The target was a P-II family nitrogen regulator from Neptuniibacter.

Target sequence: MALKKVSAIVDEMRLNFIEDALIQSGVRGYTIHEVRGRGLYNDAYQQRELVNHTQVDVYTSEEQAEKIAELIMDTASQSGDSEGLVAILPVDGLYWMYDRKKATEDDFTFNEWGDDA

Starting minibinder sequence: SKILRVTLESKRGLRLNLNINLDIGFGYVIVLDEEEAKELFEIAKRKLADYNFEVELQKKYSKKEKRPFWAVVVRRKKQ

Here is the predicted structure of the unmutated complex.
């Protein structure tokens, strides 16, 4: 049906743990970008307008996008408050390079450990 | 999400919460001092001994802060 991109701006100190959480949940495909931006962080003591941030992008299904966004936010805050944002963007079409086939929602899963009792 | 919260306290009084996401079997806590990181790591291993978790002490480097930091990391063991 519909595909989404979950795009997160996160603290570089939290990046590896966010990666670990994504991998543990069954998300295997994501990209990492170093970016500069004018943050939403209200730090009047700092006079710089551009601050280095890390962007994590995850392509996924509409069904899983909210769960992945929540996971990123929860993981970023596991060791205290963290700044940043998460956006969910529509994806009109996505193709796999290795076989040139268009991705479908069935290509994406989100696993939860220890759910069965 | 289901969270298991483990309080870790060093001899010098640093108190941190190690929050473990039970849905995915993953948790971590950042520790800025090496000696306290080693101490809190040992405490975490003891408190989690009866769980099916691996506990690891990781040393990391912050490019932004230009200094090392540590993390006590918890993952569910693989079968």
């Amino acid at each position: 049906m519909a595909l989404k991109k979950v795009s997160a701006i996160v603290d570089e100190m939290r990046l590896n743990f966010i990666e670990d959480a994504l991998i543990q949940s069954g998300v295997r495909g994501y990209t990492i970008h170093e970016v500069r931006g004018r943050g939403l962080y209200n730090d009047a003591y700092q006079q710089r307008e551009l601050v280095n941030h890390t962007q994590v992008d995850v392509y996924t299904s509409e069904e899983q996008a909210e769960k992945i966004a929540e996971l990123i936010m929860d993981t970023a805050s596991q060791s205290g408050d963290s700044e940043g944002l998460v956006a969910i963007l529509p994806v009109d079409g996505l193709y796999w390079m290795y076989d040139r086939k268009k991705a479908t929602e069935d290509d994406f899963t989100f696993n939860e450990w220890g759910d069965d009792a | 999400s289901k969270i298991l919260r483990v309080t870790l306290e060093s001899k010098r009084g640093l108190r941190l919460n190690l929050n473990i996401n039970l849905d995915i079997g993953f948790g971590y806590v950042i520790v800025l001092d090496e000696e306290e990181a080693k101490e809190l790591f040992e405490i975490a291993k003891r408190k989690l001994a009866d769980y099916n978790f691996e506990v690891e002490l990781q040393k990391k480097y912050s490019k932004k802060e230009k200094r090392p930091f540590w993390a006590v990391v918890v993952r569910r063991k693989k079968q």

Every structure and binding effect described here was predicted by computation, and none was measured.

## Design 1: F26R

With F26R, in the binder's third strand, the design ranked higher than the starting sequence. The phenylalanine had lain against target F17, D20 and A21. Arginine instead packed against target Q24 and hydrogen-bonded to it, while the backbone bond to target Q78 remained. A long side chain with a polar tip probably suited this partly polar helical surface.

Elsewhere, binder E65 reached target M13, although binder D23, I30 and R75 lost contacts with target W113, F17 and D20, respectively. The mutant became the working design.

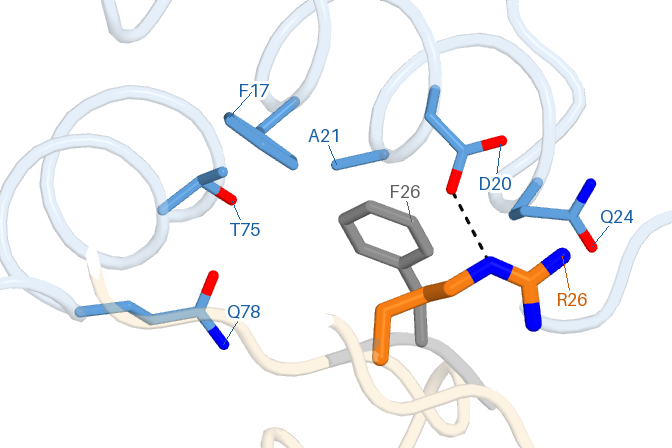
F26R near target F17, D20, A21, Q24, T75 and Q78, with the old side chain in gray, the new one in orange and target residues in blue. The close-ups each come from a single predicted structure, whose polar contacts are dashed; the description keeps to bonds found in a majority of the models.

## Design 2: L22V and G27S

The predicted effect of L22V with G27S was strongly negative. Binder L22, in a loop, had made no lasting target contact, and G27, in the third strand, had only grazed target Q78. The mutant could not be placed reliably on the target. A side chain at 27 may have crowded the interface, or valine may have disturbed the loop, but the two effects could not be separated. Both mutations were dropped.

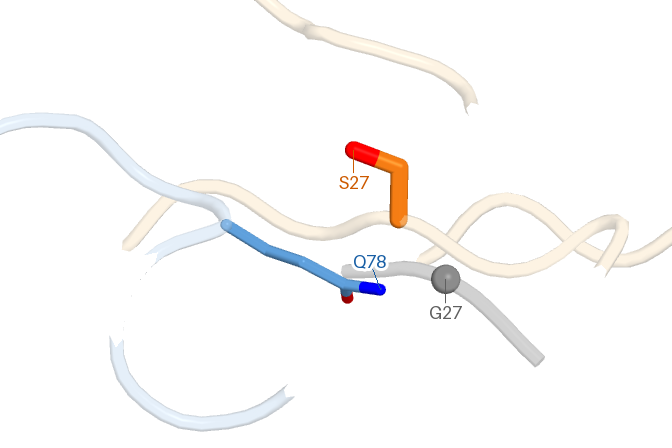
G27S beside target Q78.

## Design 3: K2R, D23P and E65M

The modelled interface improved when K2R, D23P and E65M were combined, all in binder loops. Position 2 stayed clear of the target. D23 had only brushed target W113, whereas proline packed against it, as proline rings often do with aromatic side chains. The exchange also removed a negative charge from the vicinity of target E112. At 65, methionine kept glutamate's contact with target M13 while offering it a nonpolar partner. Either change could plausibly have helped, though neither was tested alone. All three mutations entered the working design.

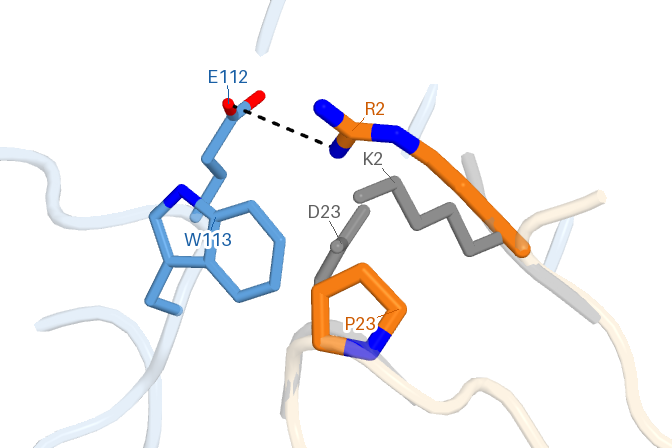
D23P and K2R, shown with target E112 and W113.

## Design 4: L32M

L32M was predicted to be neutral. The binder's loop leucine had been at the edge of target M13, and methionine made fuller contact with it. However, binder M65 lost its own packing on M13, suggesting that one contact had simply replaced another. The working design kept L32.

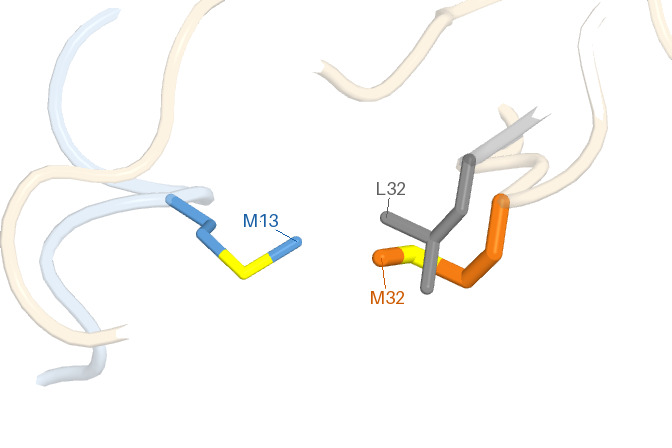
L32M next to target M13.

## Design 5: K60H and K64S

Predicted binding was stronger with K60H and K64S. In the binder's fourth strand, K60 had packed on target F17. Histidine retained this contact and both packed against and hydrogen-bonded to target N16, making use of a ring that is at once flat and polar.

In the following loop, K64 had formed a salt bridge with target D11 and rested against E12. Serine gave up the salt bridge but hydrogen-bonded to E12 through its side chain and backbone, and packed against target E12 and N52. These short-range bonds may have outweighed both the charge pair and the lost packing of binder Y28 on target R14 and binder V73 on target F17. The two mutations were carried forward together.

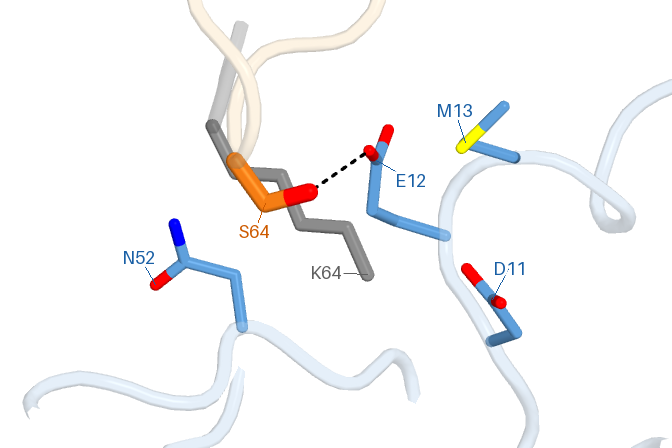
K64S among target D11, E12, M13 and N52.

## Design 6: N19R and F41Y

Combining N19R with F41Y left the ranking essentially unchanged. In the binder's second strand, N19 had packed on target Q78 and bonded to it through both backbone and side chain. Arginine preserved the packing and the backbone bond, but not the side-chain bond. Position 41, in the binder's helix, did not engage the target. Binder I30 regained contact with target F17, perhaps offsetting the loss. Neither mutation was kept.

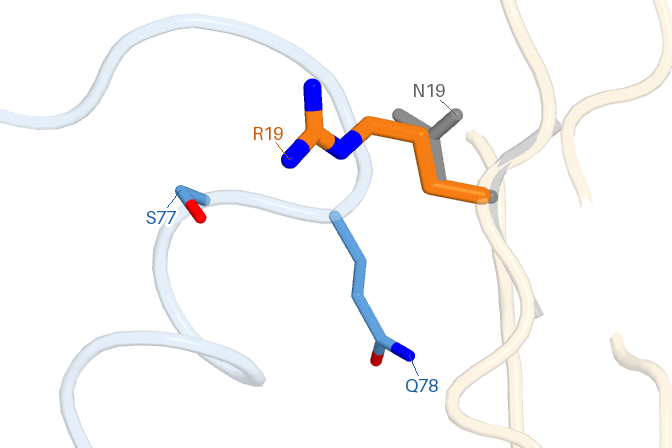
N19R alongside target S77 and Q78.

## Design 7: N17S and R26K

N17S together with R26K ranked far lower than the working design. Binder position 17 only skimmed target Q78 with either side chain. R26 had by this stage formed a salt bridge with target D20 in addition to its Q24 contacts. Lysine held on to Q24 but missed D20, possibly because its single amino group could not span both as arginine's broad guanidinium group had.

Despite some gains elsewhere, binder N19 lost its side-chain bond to target Q78, K63 its salt bridge to target E34, and S64 its backbone bond to target E12. The pair was discarded.

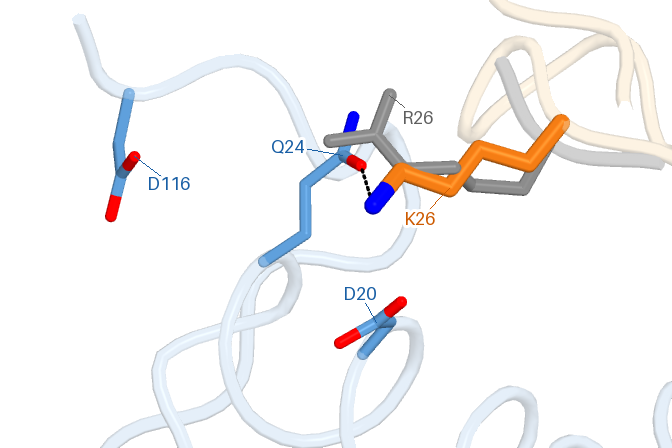
R26K with target D20, Q24 and D116.

## Design 8: G27V, F69I and K77Y

The set G27V, F69I and K77Y was predicted to be highly deleterious. Binder G27 had sat just beside target Q78, F69 in the fifth strand had packed on target M13, and K77 had lacked a stable partner. No dependable binding arrangement emerged for the mutant. As in design 2, glycine 27 had been replaced, hinting that there was little room at that position, although the other mutations could have contributed. The working design was unchanged.

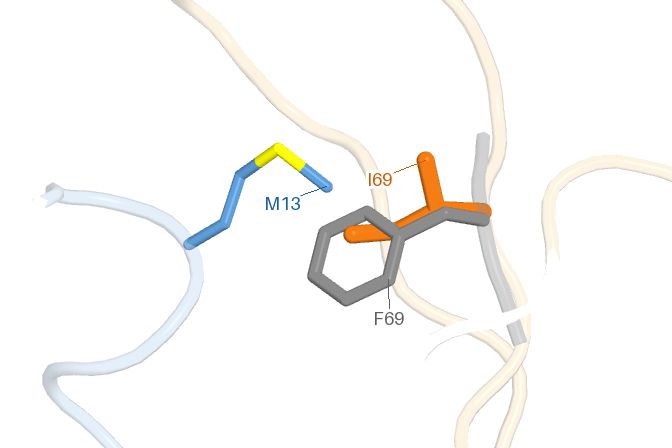
F69I near target M13, with the variant superimposed on the earlier design's pose.

## Design 9: I20V, V29L and I30L

With I20V, V29L and I30L, the modelled interface deteriorated. Binder position 20 remained marginal to target Q78. In the third strand, L29 packed on target S79, which valine had scarcely reached. L30 kept isoleucine's contacts with target M13 and S79 and added R14 and F17.

Against this extra packing, binder H60 lost hold of target N16, and binder N19 lost its side-chain bond to target Q78. Leucine favors strands less than the beta-branched valine and isoleucine do, so it may have subtly altered the sheet. None of these mutations was retained.

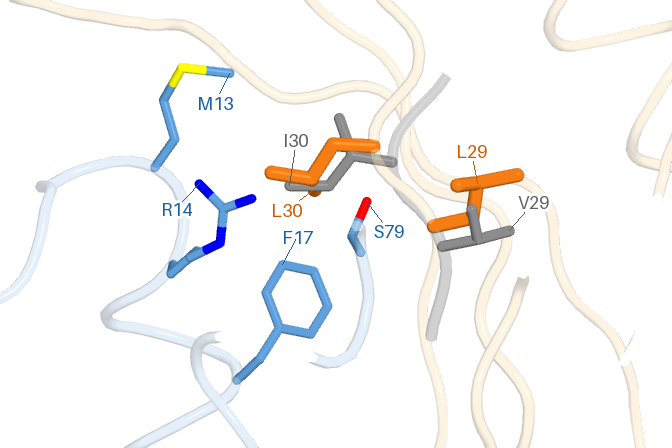
I30L and V29L facing target M13, R14, F17 and S79.

## Design 10: I20M and I24T

I20M plus I24T made predicted binding much weaker. Methionine lost the faint contact that binder I20 had made with target Q78. I24, in a binder loop, had packed against target Q24 and S25 and formed a backbone bond with target E112. The smaller, more polar threonine lay against target W113 instead.

The binder shifted, separating its P23 from W113 and breaking its N19 hydrogen bonds to Q78. Isoleucine 24 may therefore have anchored this loop, though I20M could share responsibility. Both isoleucines stayed in the working design.

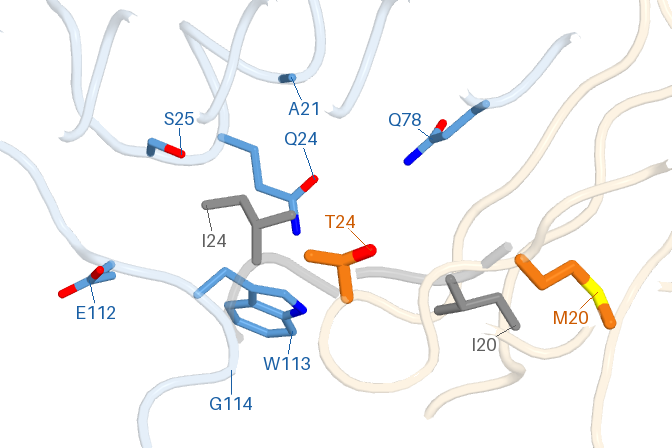
I24T and I20M with target A21, Q24, S25, Q78, E112, W113 and G114.

## Design 11: Y28F, S64A and K78R

A large negative effect was predicted for Y28F, S64A and K78R together. Binder Y28 had packed among target F17, T75, Q78 and S79 and hydrogen-bonded to the T75 backbone, while S64 had bonded to target E12. The mutant adopted a different pose, with F28 against target N16 and F17, and A64 far away at target E70, L71 and D74. Binder position 78 lost its slight contact with target D116.

Two of these mutations removed hydroxyl groups whose directional bonds may have helped to set the binder's orientation. The set was rejected.

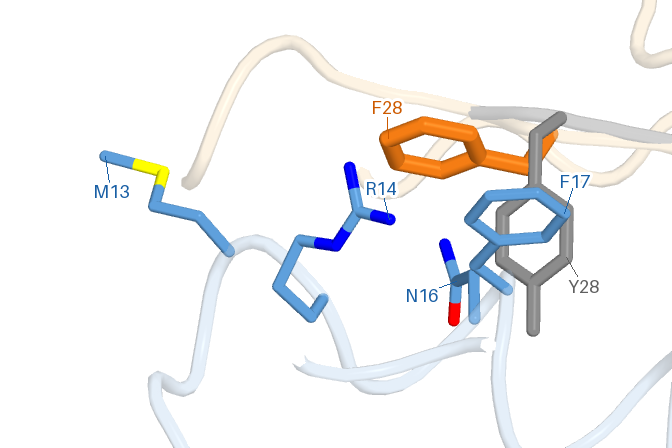
Y28F with target M13, R14, N16 and F17, the old binder superimposed on the new pose.

## Design 12: E54K

E54K ranked about level with the working design. Neither side chain at this position in the binder's fourth strand engaged the target, which probably explains why even a charge reversal mattered little. E54 was retained.

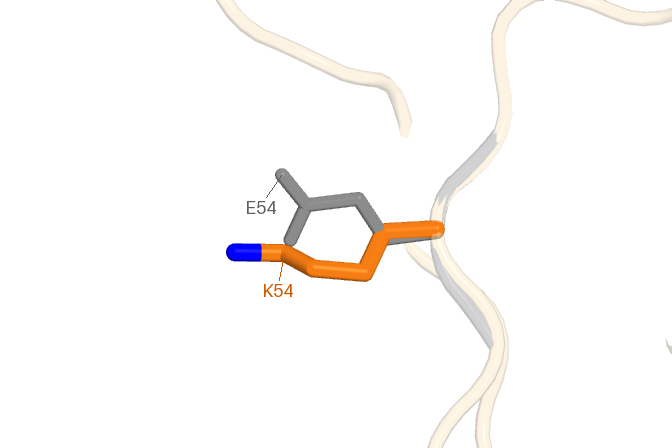
E54K, with no target residue close enough to be drawn.

## Design 13: R76E

The modelled interface deteriorated sharply with R76E. From the binder's fifth strand, arginine had formed a salt bridge with target D116 and a hydrogen bond to the backbone of target W113. Glutamate made neither, and binder P23 also lost its packing on W113.

This lone mutation showed the predicted importance of position 76. A positively charged hydrogen-bond donor appeared to secure the target's acidic C-terminal tail, which glutamate would tend to repel. The working design kept R76.

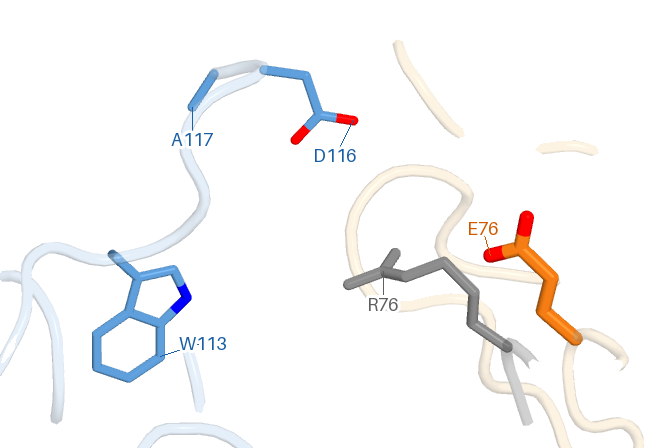
R76E opposite target W113, D116 and A117.

## Design 14: D50G

The predicted effect of D50G was negligible. This binder loop position had no sustained target contact before or after, so removing its side chain apparently cost the interface nothing. The mutation was not adopted.

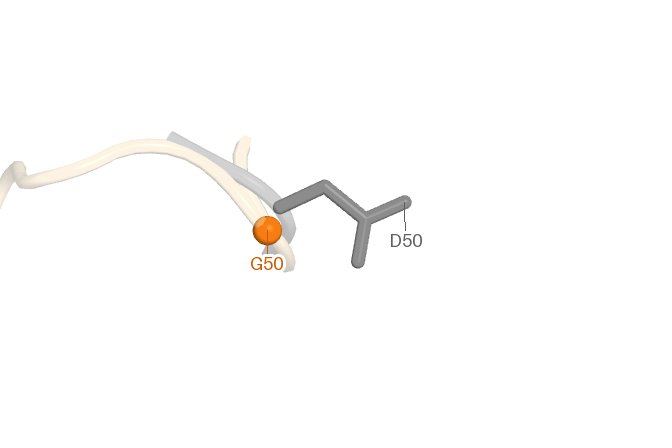
D50G, with no target residue within drawing range.

## Design 15: F41Y

On its own, F41Y was predicted to be neutral. Neither aromatic residue reached the target from the binder's helix. This suggested that N19R, its companion in design 6, had also been roughly neutral. F41 remained in place.

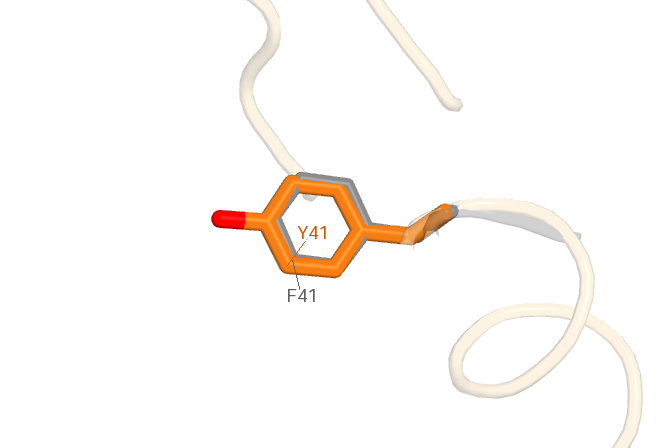
F41Y, with no target residue near enough to show.

## Design 16: V29I, I30L and F69Y

The design carrying V29I, I30L and F69Y ranked lower. Binder position 29 still made only glancing contact with target S79. L30 again reached target R14 and F17, keeping its M13 contact and backbone bond to S79 but losing its packing on S79. Y69 stayed against target M13 and added a hydrogen bond to its backbone.

Binder Y28 and V73 also gained packing, but N19 no longer packed on target Q78, and H60 again lost target N16. That loss accompanied both designs containing I30L, which suggested a link without proving one. The mutations were set aside.

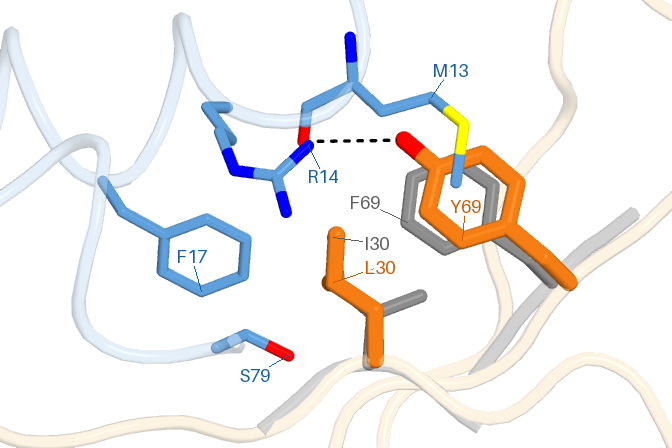
I30L and F69Y beside target M13, R14, F17 and S79.

## Design 17: L32F

L32F was predicted to be severely deleterious. Leucine had made only slight contact with target M13, yet with phenylalanine the binder had no convincing placement on the target. Since flexible methionine had been tolerated here, the rigid, bulky ring may have crowded the interface or the binder's own fold. Leucine was kept.

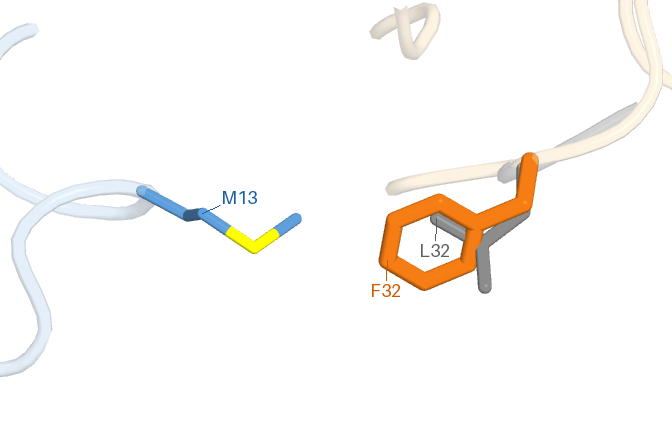
L32F near target M13, with the variant overlaid on the earlier design's pose.

## Design 18: S1Y, P23N and R26Q

Predicted binding was far weaker with S1Y, P23N and R26Q. Binder Y1 gained packing on target D74, and N23 stayed against target W113 while adding a backbone bond. Q26 kept the backbone bond to target Q78 and bonded to the backbone of target F17, but lost arginine's contacts with target D20 and Q24.

Binder Y28 and V73 gained packing, whereas H60, S64 and R76 gave up contacts with target N16, E12 and W113, respectively. As in design 7, a large decline coincided with the loss of arginine 26, although neither design isolated it. The set was not carried forward.

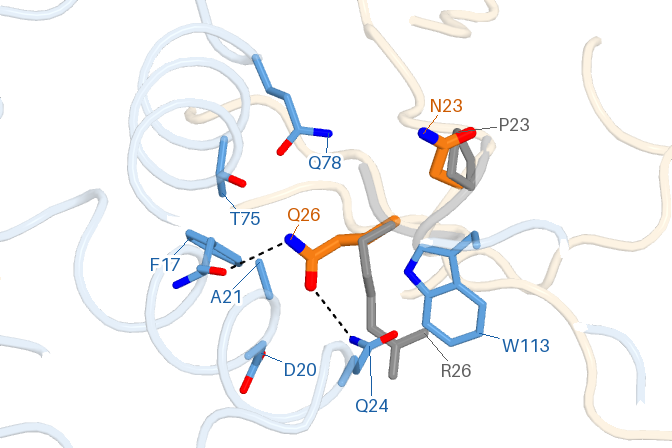
R26Q and P23N with target F17, D20, A21, Q24, T75, Q78 and W113.

## The resulting binder

Design 5 was the best overall, carrying K2R, D23P, F26R, K60H, K64S and E65M. It ranked far higher than the starting design, and its interface was predicted with confidence.

Final sequence: SRILRVTLESKRGLRLNLNINLPIGRGYVIVLDEEEAKELFEIAKRKLADYNFEVELQKHYSKSMKRPFWAVVVRRKKQ

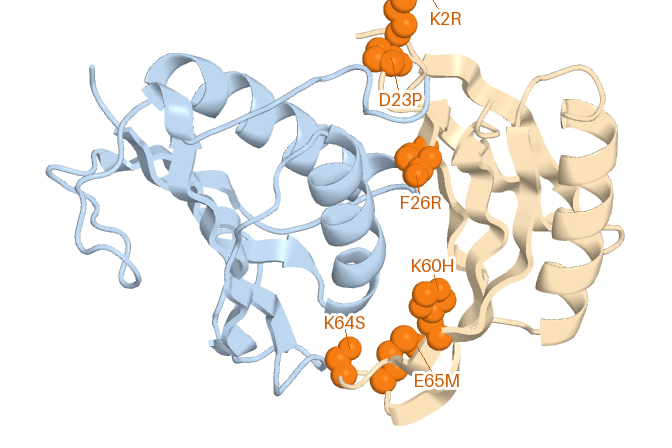
The final complex, with the target in pale blue, the binder in pale orange and side chains that differ from the start as orange spheres.

## What the predictions favored

The predictions favored a nonpolar center bordered by well-placed polar groups. Target M13 was covered by binder I30, M65 and F69, and target F17 by Y28, H60 and A71. Binder N19, R26 and I30 made backbone bonds to target Q78 and S79, while the Y28 hydroxyl reached target T75.

Around this center, the favored binder had arginine at 26 for target D20 and Q24, another at 75 for D20, and histidine at 60 for target N16. Serines at 62 and 64 bonded to target E12, and lysine 63 paired with target E34. Isoleucine 24 and proline 23 supplied nonpolar packing near the target's tail, which arginine 76 held through W113 and D116.

The clearest changes to avoid, each tested alone, were glutamate at binder position 76 and phenylalanine at 32. Combined mutations also argued, less conclusively, against replacing G27, R26, I24 or I30, or removing the hydroxyls at 28 and 64. The substitutions tried at 41, 50 and 54, away from the target, made little difference, and extra packing brought no predicted benefit when established hydrogen bonds were lost along with it.